# Designing an antibody Fv against a Streptomyces methyltransferase

The target is a class I SAM-dependent methyltransferase from Streptomyces, possibly a single domain of it.

Target sequence (residues cited without a prefix): MSLFESAAVDYARHRPGIPDEVVRLLAGVLEGIDRPVLLDLGAGTGQVPAALVPAMPRIARVDLVDADEGMLREAAARLPSLPSAGTIAFHTMPAEEFTTPHAGYRNRRRIIT

Starting Fv (heavy chain H: and light chain L:, each numbered sequentially): VH: QVQLQQSDAELVKPGASVKISCKASGYGNYDQFMHWAKQKPEQGLEWIGYILPSLKLEKYNEKFKGKATLTADKSSSTAYMQLNSLTSEDSAVYFCKRYDLIHWGQGTTLTVSS VL: DIQMTQSPASLSVSVGETVTITCRASENINKNLAWYQQKQGKSPQLLVYAASMLMDGVPSRFSGSGSGTQYSLKINSLQSEDFGSYYCQHNGDQPWTFGGGTRLEIK

Modelled complex:
């Protein structure tokens, strides 16, 4: 059943700063999707969720993963104002060690960056 | 589901300190912002600040710097707010809150009485 | 600091009526606005975030709207469980501030 998650929408990995045009296209594609989750592997200072979450306020969960605690501290200072009723969580670890939380990811579309 | 349980009401004298606890059940509070708010009957709600325990990050409303100190214990999933140098103006109900939860903590009533 | 001006301060209304509560921000808050319901003796509960997004489990008779500096919460066909106080809050630039509240009394 984990293969059902393979229908998750995969996006190009990691790029600080997402152009507004790309943000608008992603928001349009995802507009009909109920409560997607955002996983930012190699999150850095959180520029990806800072750009995407305001355009997609129905996101249920954002997980930011980076091995650099200092980068995640910068992200955490930027992100508390995001307009989300869902979970925003920070994980200091290498991306290859991250395991998705079962309860927050089951049966949801994933945006992986 | 996740519930926030706060410590019991406190009756204290002016000049004292108090430490209010907020414990999460179910999900850990380690990776989540925990916010605190003050409510007086006549003045409504005020945001005090937040703590993010996993990154040792804290922010305070300038009005509460020096009055409030936010801490957490990750092994017990408990956040704390200490209020110092209490005066009658500190008498209020204090709430803990995570924005990802519909329900706040149940509130802790603090009465500062001479 | 961003000031939130909420009106009216109180309303007495009957079950079945439609009510609208408004909040005005002193500057543009870009839909970074939440609505809370607080029943007597209880803690606040989140109803609406991002100006218009209902929390799961909130009845569809509630709706939020607005942009810029002007925001509203509307309750269609008021029910007896809807009485209590309502607060808006911005979550734009800190400090995050609340409106003064609206006490909604039924009968």
């Amino acid at each position: 059943m984990s293969l059902f998650e393979s229908a998750a929408v995969d996006y190009a990995r990691h790029r600080p700063g997402i152009p507004d045009e790309v943000v608008r296209l992603l928001a349009g594609v995802l507009e009909g999707i109920d409560r997607p989750v955002l996983l930012d592997l190699g999150a850095g200072t959180g520029q990806v969720p800072a750009a995407l979450v305001p355009a997609m306020p129905r996101i249920a969960r954002v997980d930011l993963v980076d091995a650099d605690e200092g980068m995640l501290r910068e992200a955490a200072a930027r992100l508390p104002s995001l307009p989300s009723a869902g979970t925003i969580a920070f994980h200091t670890m290498p991306a290859e060690e991250f395991t998705t939380p079962h309860a927050g990811y089951r049966n949801r579309r994933r945006i992986i960056t | 589901q996740v519930q926030l349980q706060q410590s019991d009401a406190e009756l204290v004298k002016p000049g004292a300190s108090v430490k209010i606890s907020c414990k999460a059940s179910g999900y850990g509070n380690y990776d989540q912002f925990m916010h605190w708010a003050k409510q007086k009957p006549e003045q409504g709600l005020e945001w005090i600040g937040y703590i993010l325990p996993s990154l040792k990050l804290e922010k305070y409303n300038e009005k509460f710097k020096g009055k409030a100190t936010l801490t957490a214990d990750k092994s017990s999933s408990t956040a704390y707010m200490q209020l110092n140098s209490l005066t009658s103006e500190d008498s209020a109900v204090y709430f803990c809150k995570r924005y990802d939860l519909i329900h706040w903590g149940q509130g802790t009533t603090l009465t500062v009485s001479s | 600091d961003i000031q939130m001006t909420q009106s009216p301060a109180s309303l007495s209304v009957s079950v079945g009526e439609t009510v609208t509560i408004t909040c005005r921000a002193s500057e543009n808050i870009n839909k970074n606005l939440a609505w809370y319901q607080q029943k007597q003796g209880k803690s606040p509960q989140l109803l609406v975030y991002a100006a218009s997004m209902l929390m799961d489990g909130v009845p569809s008779r509630f709706s939020g709207s607005g942009s810029g500096t002007q925001y509203s919460l509307k309750i269609n066909s008021l029910q007896s469980e809807d009485f209590g106080s309502y607060y808006c809050q911005h979550n734009g630039d800190q400090p995050w501030t609340f409106g003064g509240g609206t006490r909604l009394e039924i009968k």

All structures and binding outcomes here come from computational prediction rather than measurement.

## Step 1: H:Y50F/H:L55I/H:D100E

In CDR-H2, H:Y50 packs against P80, while H:L55 touches L72 and F90 and makes a backbone hydrogen bond to R73. In CDR-H3, H:D100 contacts G86 and hydrogen-bonds to T87. Do these substitutions weaken predicted binding?

Result: Yes, greatly. No reliable binding pose emerges, and the loss cannot be assigned to any one substitution. The starting Fv remains the parent sequence, the best design so far.

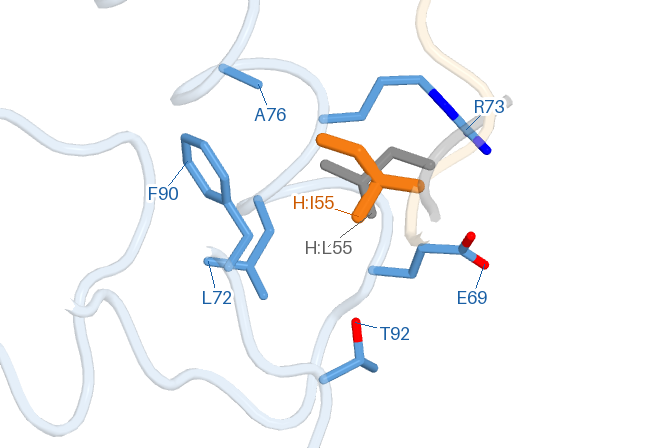
H:L55I near target L72, R73 and F90, with the old side chain gray, the new one orange and target residues blue. The close-ups each come from a single predicted structure, whose polar contacts are dashed; some don't hold up in repeat predictions, and the text doesn't count them.

## Step 2: H:L55W

H:L55 lies between the helix residue L72 and the strand residue F90. Does tryptophan improve predicted binding?

Result: No, it makes it far worse. The complex cannot be modelled with confidence, perhaps because the double ring is too bulky here. The parent sequence stays.

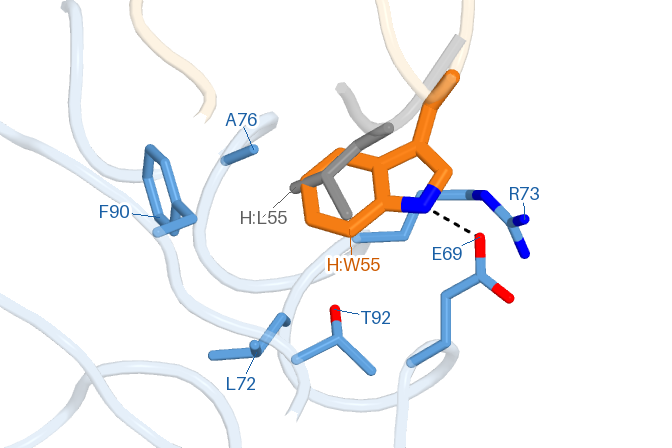
H:L55W near target L72, R73 and F90.

## Step 3: H:Y50R

The ring of H:Y50 rests on P80 in a target loop. True or false: arginine would boost predicted affinity.

Result: False; predicted affinity falls sharply, and the substitution is dropped. No dependable pose is found. A flexible, charged side chain is probably a poor replacement for a ring against proline.

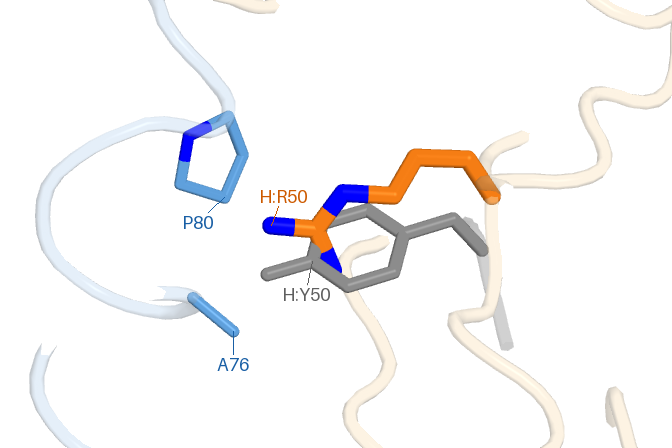
H:Y50R near target A76 and P80.

## Step 4: H:D100Y

H:D100 touches G86 and hydrogen-bonds to T87. Is tyrosine bad news for predicted binding?

Result: Yes, it's bad news, and the parent sequence stays. The pose becomes uncertain; a large ring may not fit where the short aspartate does.

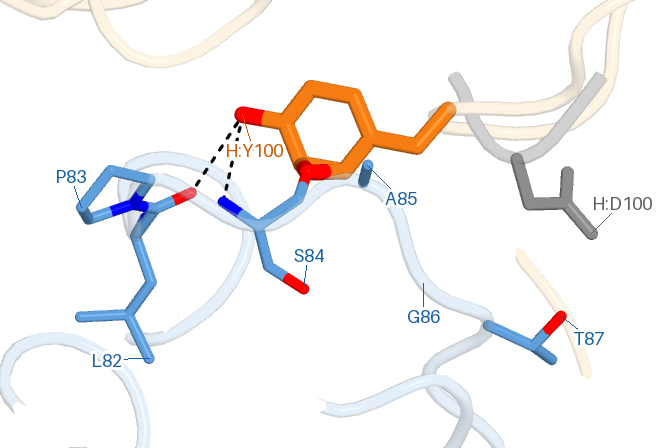
H:D100Y near target A85, G86 and T87.

## Step 5: H:L55F

H:L55 packs against L72 and F90, with its backbone bonded to R73. Does phenylalanine make the Fv a weaker binder in the prediction?

Result: No, predicted binding is about the same, and leucine is retained. H:F55 keeps those contacts and also packs against E69, R73 and A76. Other contacts shift, with H:D100 losing its bond to T87, so gains and losses may cancel. The site seems to accept a single ring, though not tryptophan.

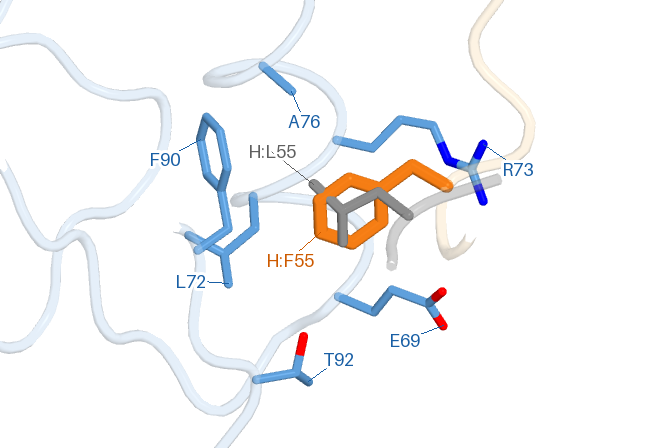
H:L55F near target E69, L72, R73, A76 and F90.

## Step 6: H:F33L/L:D56P/L:W96Y

H:F33 in CDR-H1 touches A76, P80 and F90. L:D56 in CDR-L2 forms a salt bridge with R35, and L:W96 in CDR-L3 covers P80 and S81. Do these substitutions improve predicted binding?

Result: No, they make it worse and are discarded. No trustworthy pose remains. Shrinking the side chains around P80 or removing the salt bridge could be responsible.

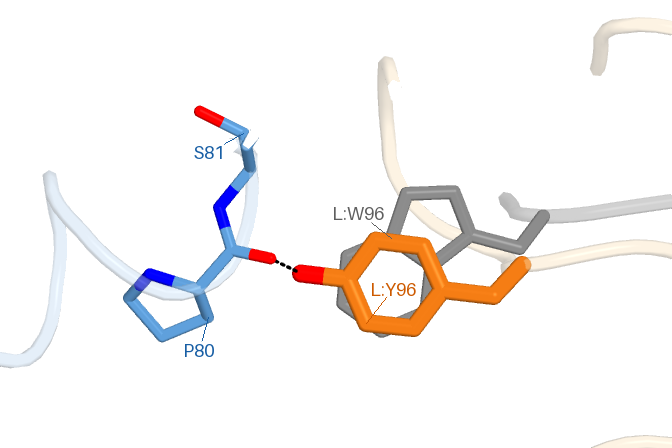
L:W96Y near target P80 and S81.

## Step 7: L:M53I

L:M53 in CDR-L2 lies against the loop residues P57 and R58. True or false: isoleucine would raise predicted affinity.

Result: True, predicted affinity goes up, and L:M53I enters the parent sequence. L:I53 touches the same residues; elsewhere H:Q32 gains contact with T87 and L:M55 leaves A85. The contacts offer no clear explanation, though a stiffer, branched side chain may sit more steadily on P57.

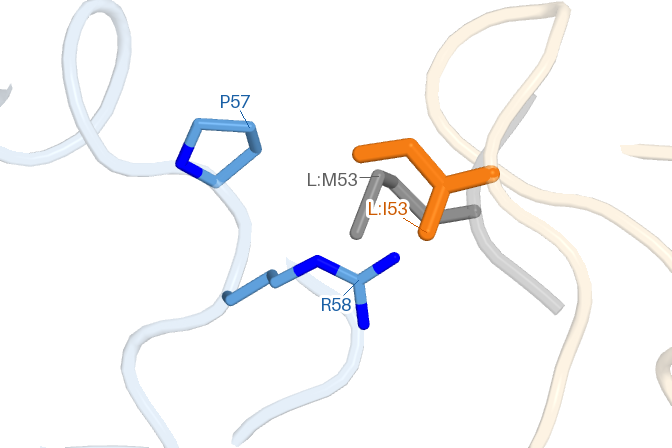
L:M53I near target P57 and R58.

## Step 8: H:F33I/H:L52F/L:N32F

H:F33 contacts A76, P80 and F90, H:L52 in CDR-H2 also meets F90, and L:N32 in CDR-L1 touches P83. Is this combination bad news for predicted binding?

Result: Yes, very bad news, so the parent sequence stays. The Fv has no convincing pose. Reshaping the packing around F90 may be costly, but the individual effects are unknown.

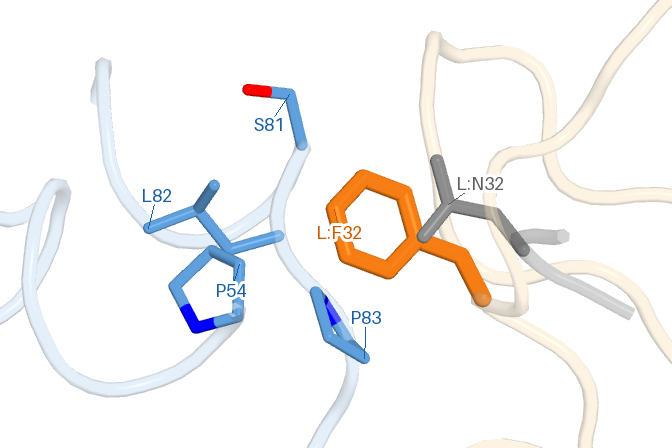
L:N32F near target S81, L82 and P83.

## Step 9: H:Q32H

H:Q32 in CDR-H1 packs against T87 and A89. Does histidine weaken predicted binding?

Result: Yes, it is weaker, and glutamine stays. H:H32 touches the same residues, and a salt bridge between L:D56 and R35 appears, so the contacts do not explain the decline.

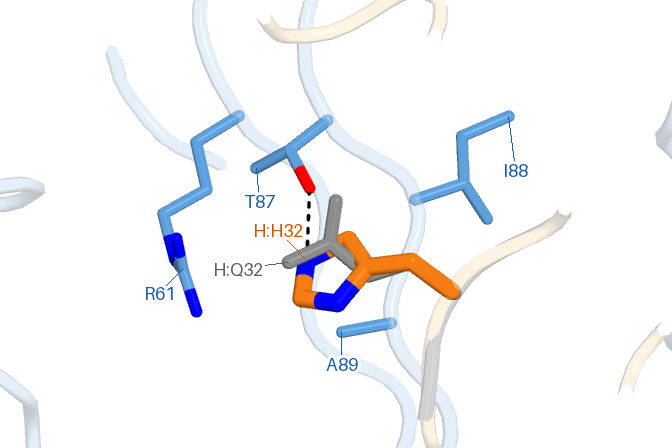
H:Q32H near target T87 and A89.

## Step 10: H:D100T/H:L101F/L:Q94W

In CDR-H3, H:D100 now packs against G86 and H:L101 grazes S84. In CDR-L3, L:Q94 brushes P80 and S81. Do these substitutions improve predicted binding?

Result: No, they make it worse and are left behind. H:T100 touches G86, T87 and I88, but H:F101 only grazes T87 and L:W94 finds no stable partner. The added rings seem to bury little target surface, although no single cause is isolated.

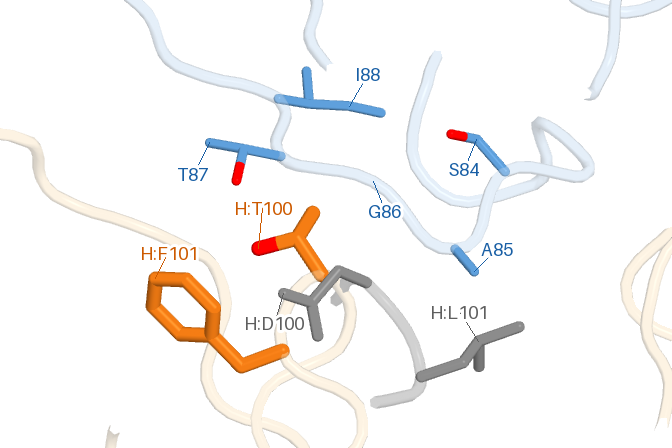
H:D100T/H:L101F near target S84, G86, T87 and I88.

## Step 11: H:Y27F/H:I102L/L:Y49R

H:Y27 in CDR-H1 contacts P101, and H:I102 in CDR-H3 brushes A85. The framework residue L:Y49 packs against P57 and A85 and hydrogen-bonds to the P57 backbone. True or false: these substitutions would boost predicted affinity.

Result: False; predicted affinity goes down, and the parent sequence stays. Neither new heavy-chain residue holds a target contact. L:R49 bonds to the backbones of P57 and S84 and packs against S84, but no longer against P57 or A85. That lost packing may contribute.

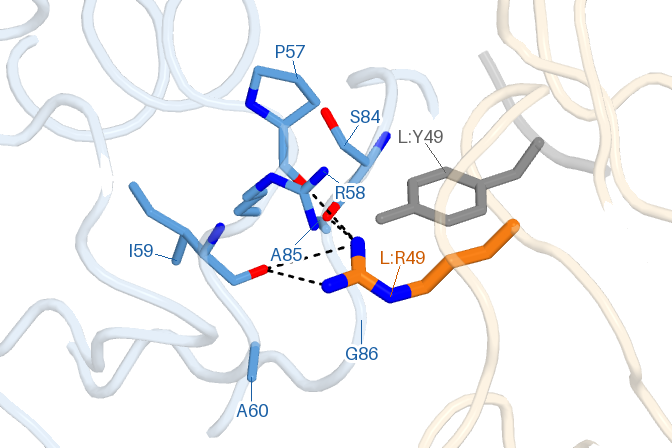
L:Y49R near target P57, S84 and A85.

## Step 12: L:N91W

L:N91 in CDR-L3 lightly touches the loop from P80 to S84. Is tryptophan bad news for predicted binding?

Result: Yes, it's bad news, and asparagine stays. L:W91 packs against P83, and H:L55 gains contact with R73. These gains do not account for the outcome; the large ring may crowd the loop.

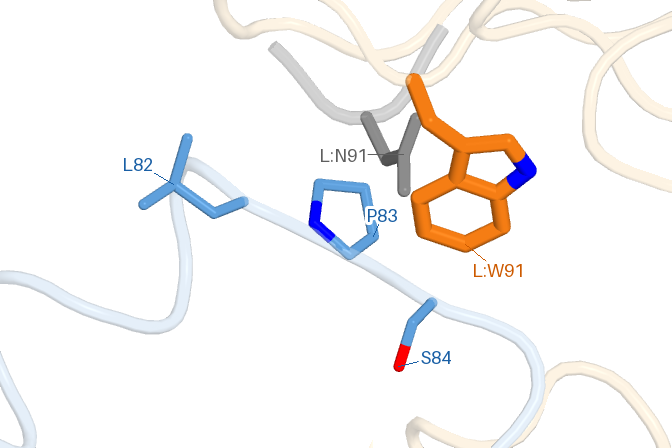
L:N91W near target L82, P83 and S84.

## Step 13: H:F33Y

H:F33 sits among A76, P80 and F90. Does tyrosine make the Fv a weaker binder in the prediction?

Result: No, a stronger one, and H:F33Y joins the parent sequence. H:Y33 keeps the packing and adds a hydrogen bond to the A76 backbone. H:L57 also reaches A77, while H:Q32 leaves T87. The hydroxyl probably helps by satisfying a backbone carbonyl near the helix end without sacrificing the ring.

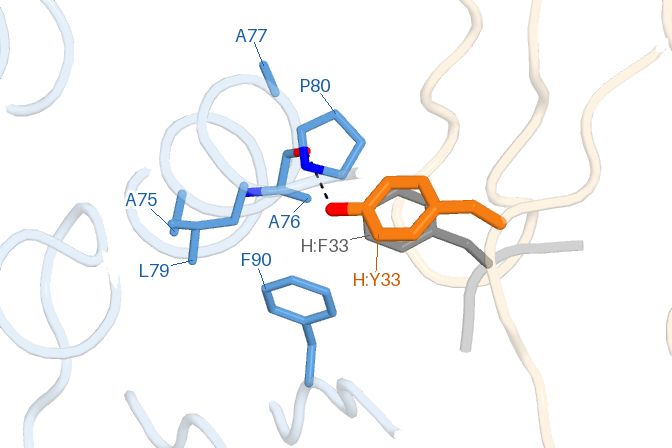
H:F33Y near target A76, L79, P80 and F90.

## Step 14: H:S54L/H:Y99D/H:I102P

H:S54 in CDR-H2 grazes E69, while H:Y99 and H:I102 in CDR-H3 have no lasting target contact. Do these substitutions improve predicted binding?

Result: Yes, and all are carried forward. H:L54 brushes E69 and F90, H:D99 packs against S81, and H:P102 stays off the target. H:Y33 gains a bond to the L79 backbone. Against that, H:K56 loses its salt bridge with E69, L:Y49 leaves A85, and L:D56 nears the like-charged D34. A reshaped CDR-H3 may seat the Fv better, but no substitution can be credited alone.

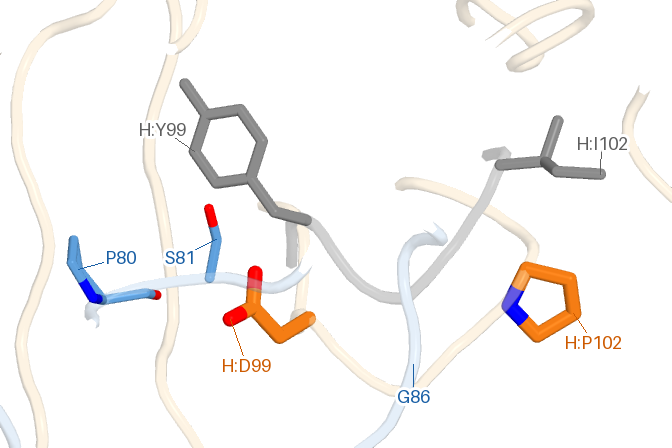
H:Y99D/H:I102P near target P80, S81 and G86.

## Step 15: H:D100G

H:D100 now packs against T87. True or false: glycine would raise predicted affinity.

Result: False; predicted affinity drops, and aspartate stays. H:G100 only skims A85, G86 and T87. CDR-L3 gains hydrogen bonds to S81 and L82, but the H:Y33 bond to L79 and the H:D99 contact with S81 disappear. Glycine may leave CDR-H3 too flexible.

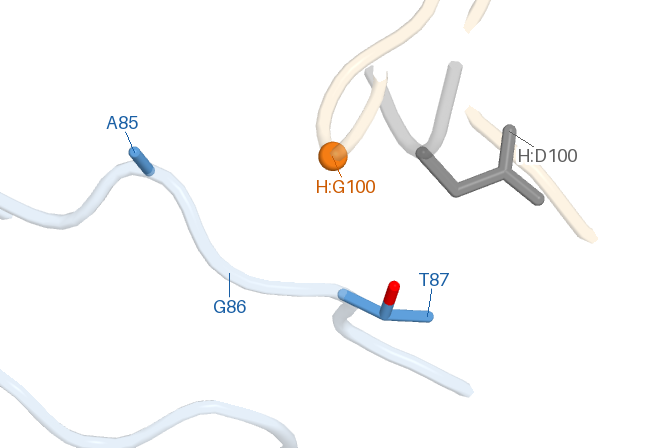
H:D100G near target A85, G86 and T87.

## Step 16: L:N32Y

L:N32 makes no persistent target contact in the current parent sequence. Is tyrosine bad news for predicted binding?

Result: Yes, it's bad news, and it is not kept. L:Y32 reaches P83, and CDR-H1 gains contacts with A89, F90 and H91. However, H:Y33 loses its bond to L79, H:L55 its packing on R73, and H:D99 its contact with S81. The ring may nudge the Fv into a less favorable position.

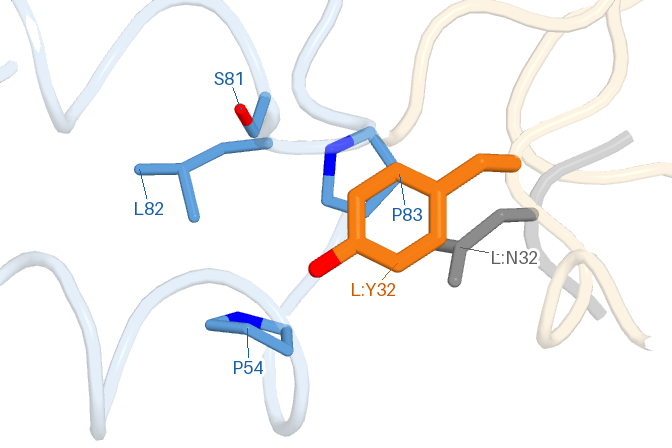
L:N32Y near target S81, L82 and P83.

## Step 17: H:D31I

H:D31 in CDR-H1 has no stable contact with the target. Does isoleucine weaken predicted binding?

Result: Yes, greatly, and the parent sequence stays. H:I31 has no stable contact either, so direct contacts cannot explain this. Aspartate may help maintain the loop's shape.

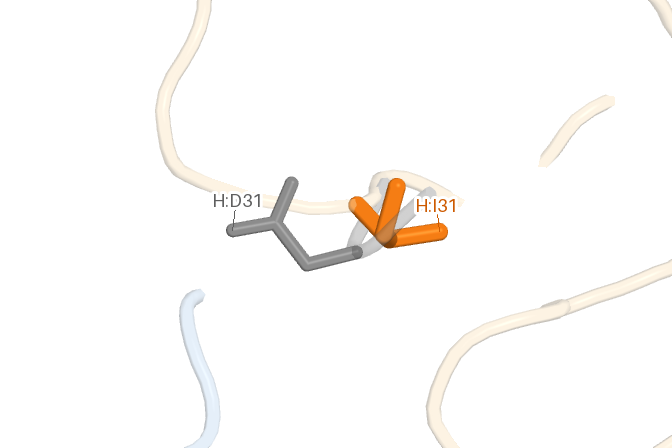
H:D31I, with no target residue close enough to be drawn.

## The final design

The best design carries H:F33Y/H:S54L/H:Y99D/H:I102P/L:M53I. It is predicted to bind far better than the starting Fv, with moderate confidence in the modelled interface.

Final sequence: VH: QVQLQQSDAELVKPGASVKISCKASGYGNYDQYMHWAKQKPEQGLEWIGYILPLLKLEKYNEKFKGKATLTADKSSSTAYMQLNSLTSEDSAVYFCKRDDLPHWGQGTTLTVSS VL: DIQMTQSPASLSVSVGETVTITCRASENINKNLAWYQQKQGKSPQLLVYAASILMDGVPSRFSGSGSGTQYSLKINSLQSEDFGSYYCQHNGDQPWTFGGGTRLEIK

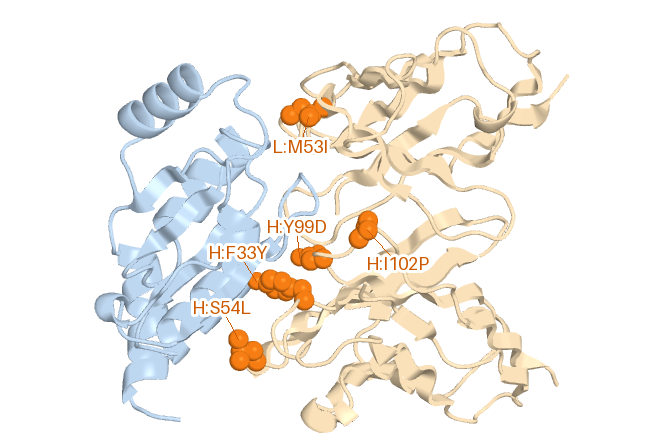
The final complex, with the target pale blue, the binder pale orange and side chains that differ from the start as orange spheres.

## What the predictions favor for this target

The predictions favor nonpolar packing on the surface formed by the L72–A77 helix segment, P80 and F90. Tyrosine suits H:33, where it combines ring packing with hydrogen bonds to the A76 and L79 backbones. H:L52, H:L55 and H:L57 cover F90 and the helix, with phenylalanine tolerated at H:55. The aromatic H:Y50 and L:W96 meet P80.

Around P57 and R58, the predictions favor isoleucine at L:53, alongside L:Y49 and L:A50. In CDR-H3, H:D100 against T87 fares better than either tyrosine or glycine. H:D99 meets S81, though its benefit is seen only together with H:L54 and H:P102.

Substitutions to avoid are tryptophan at H:55, arginine at H:50, histidine at H:32, isoleucine at H:31, and large rings facing P83 from L:32 or L:91. Extra contacts alone do not ensure better predicted binding, and a residue that makes none can still matter.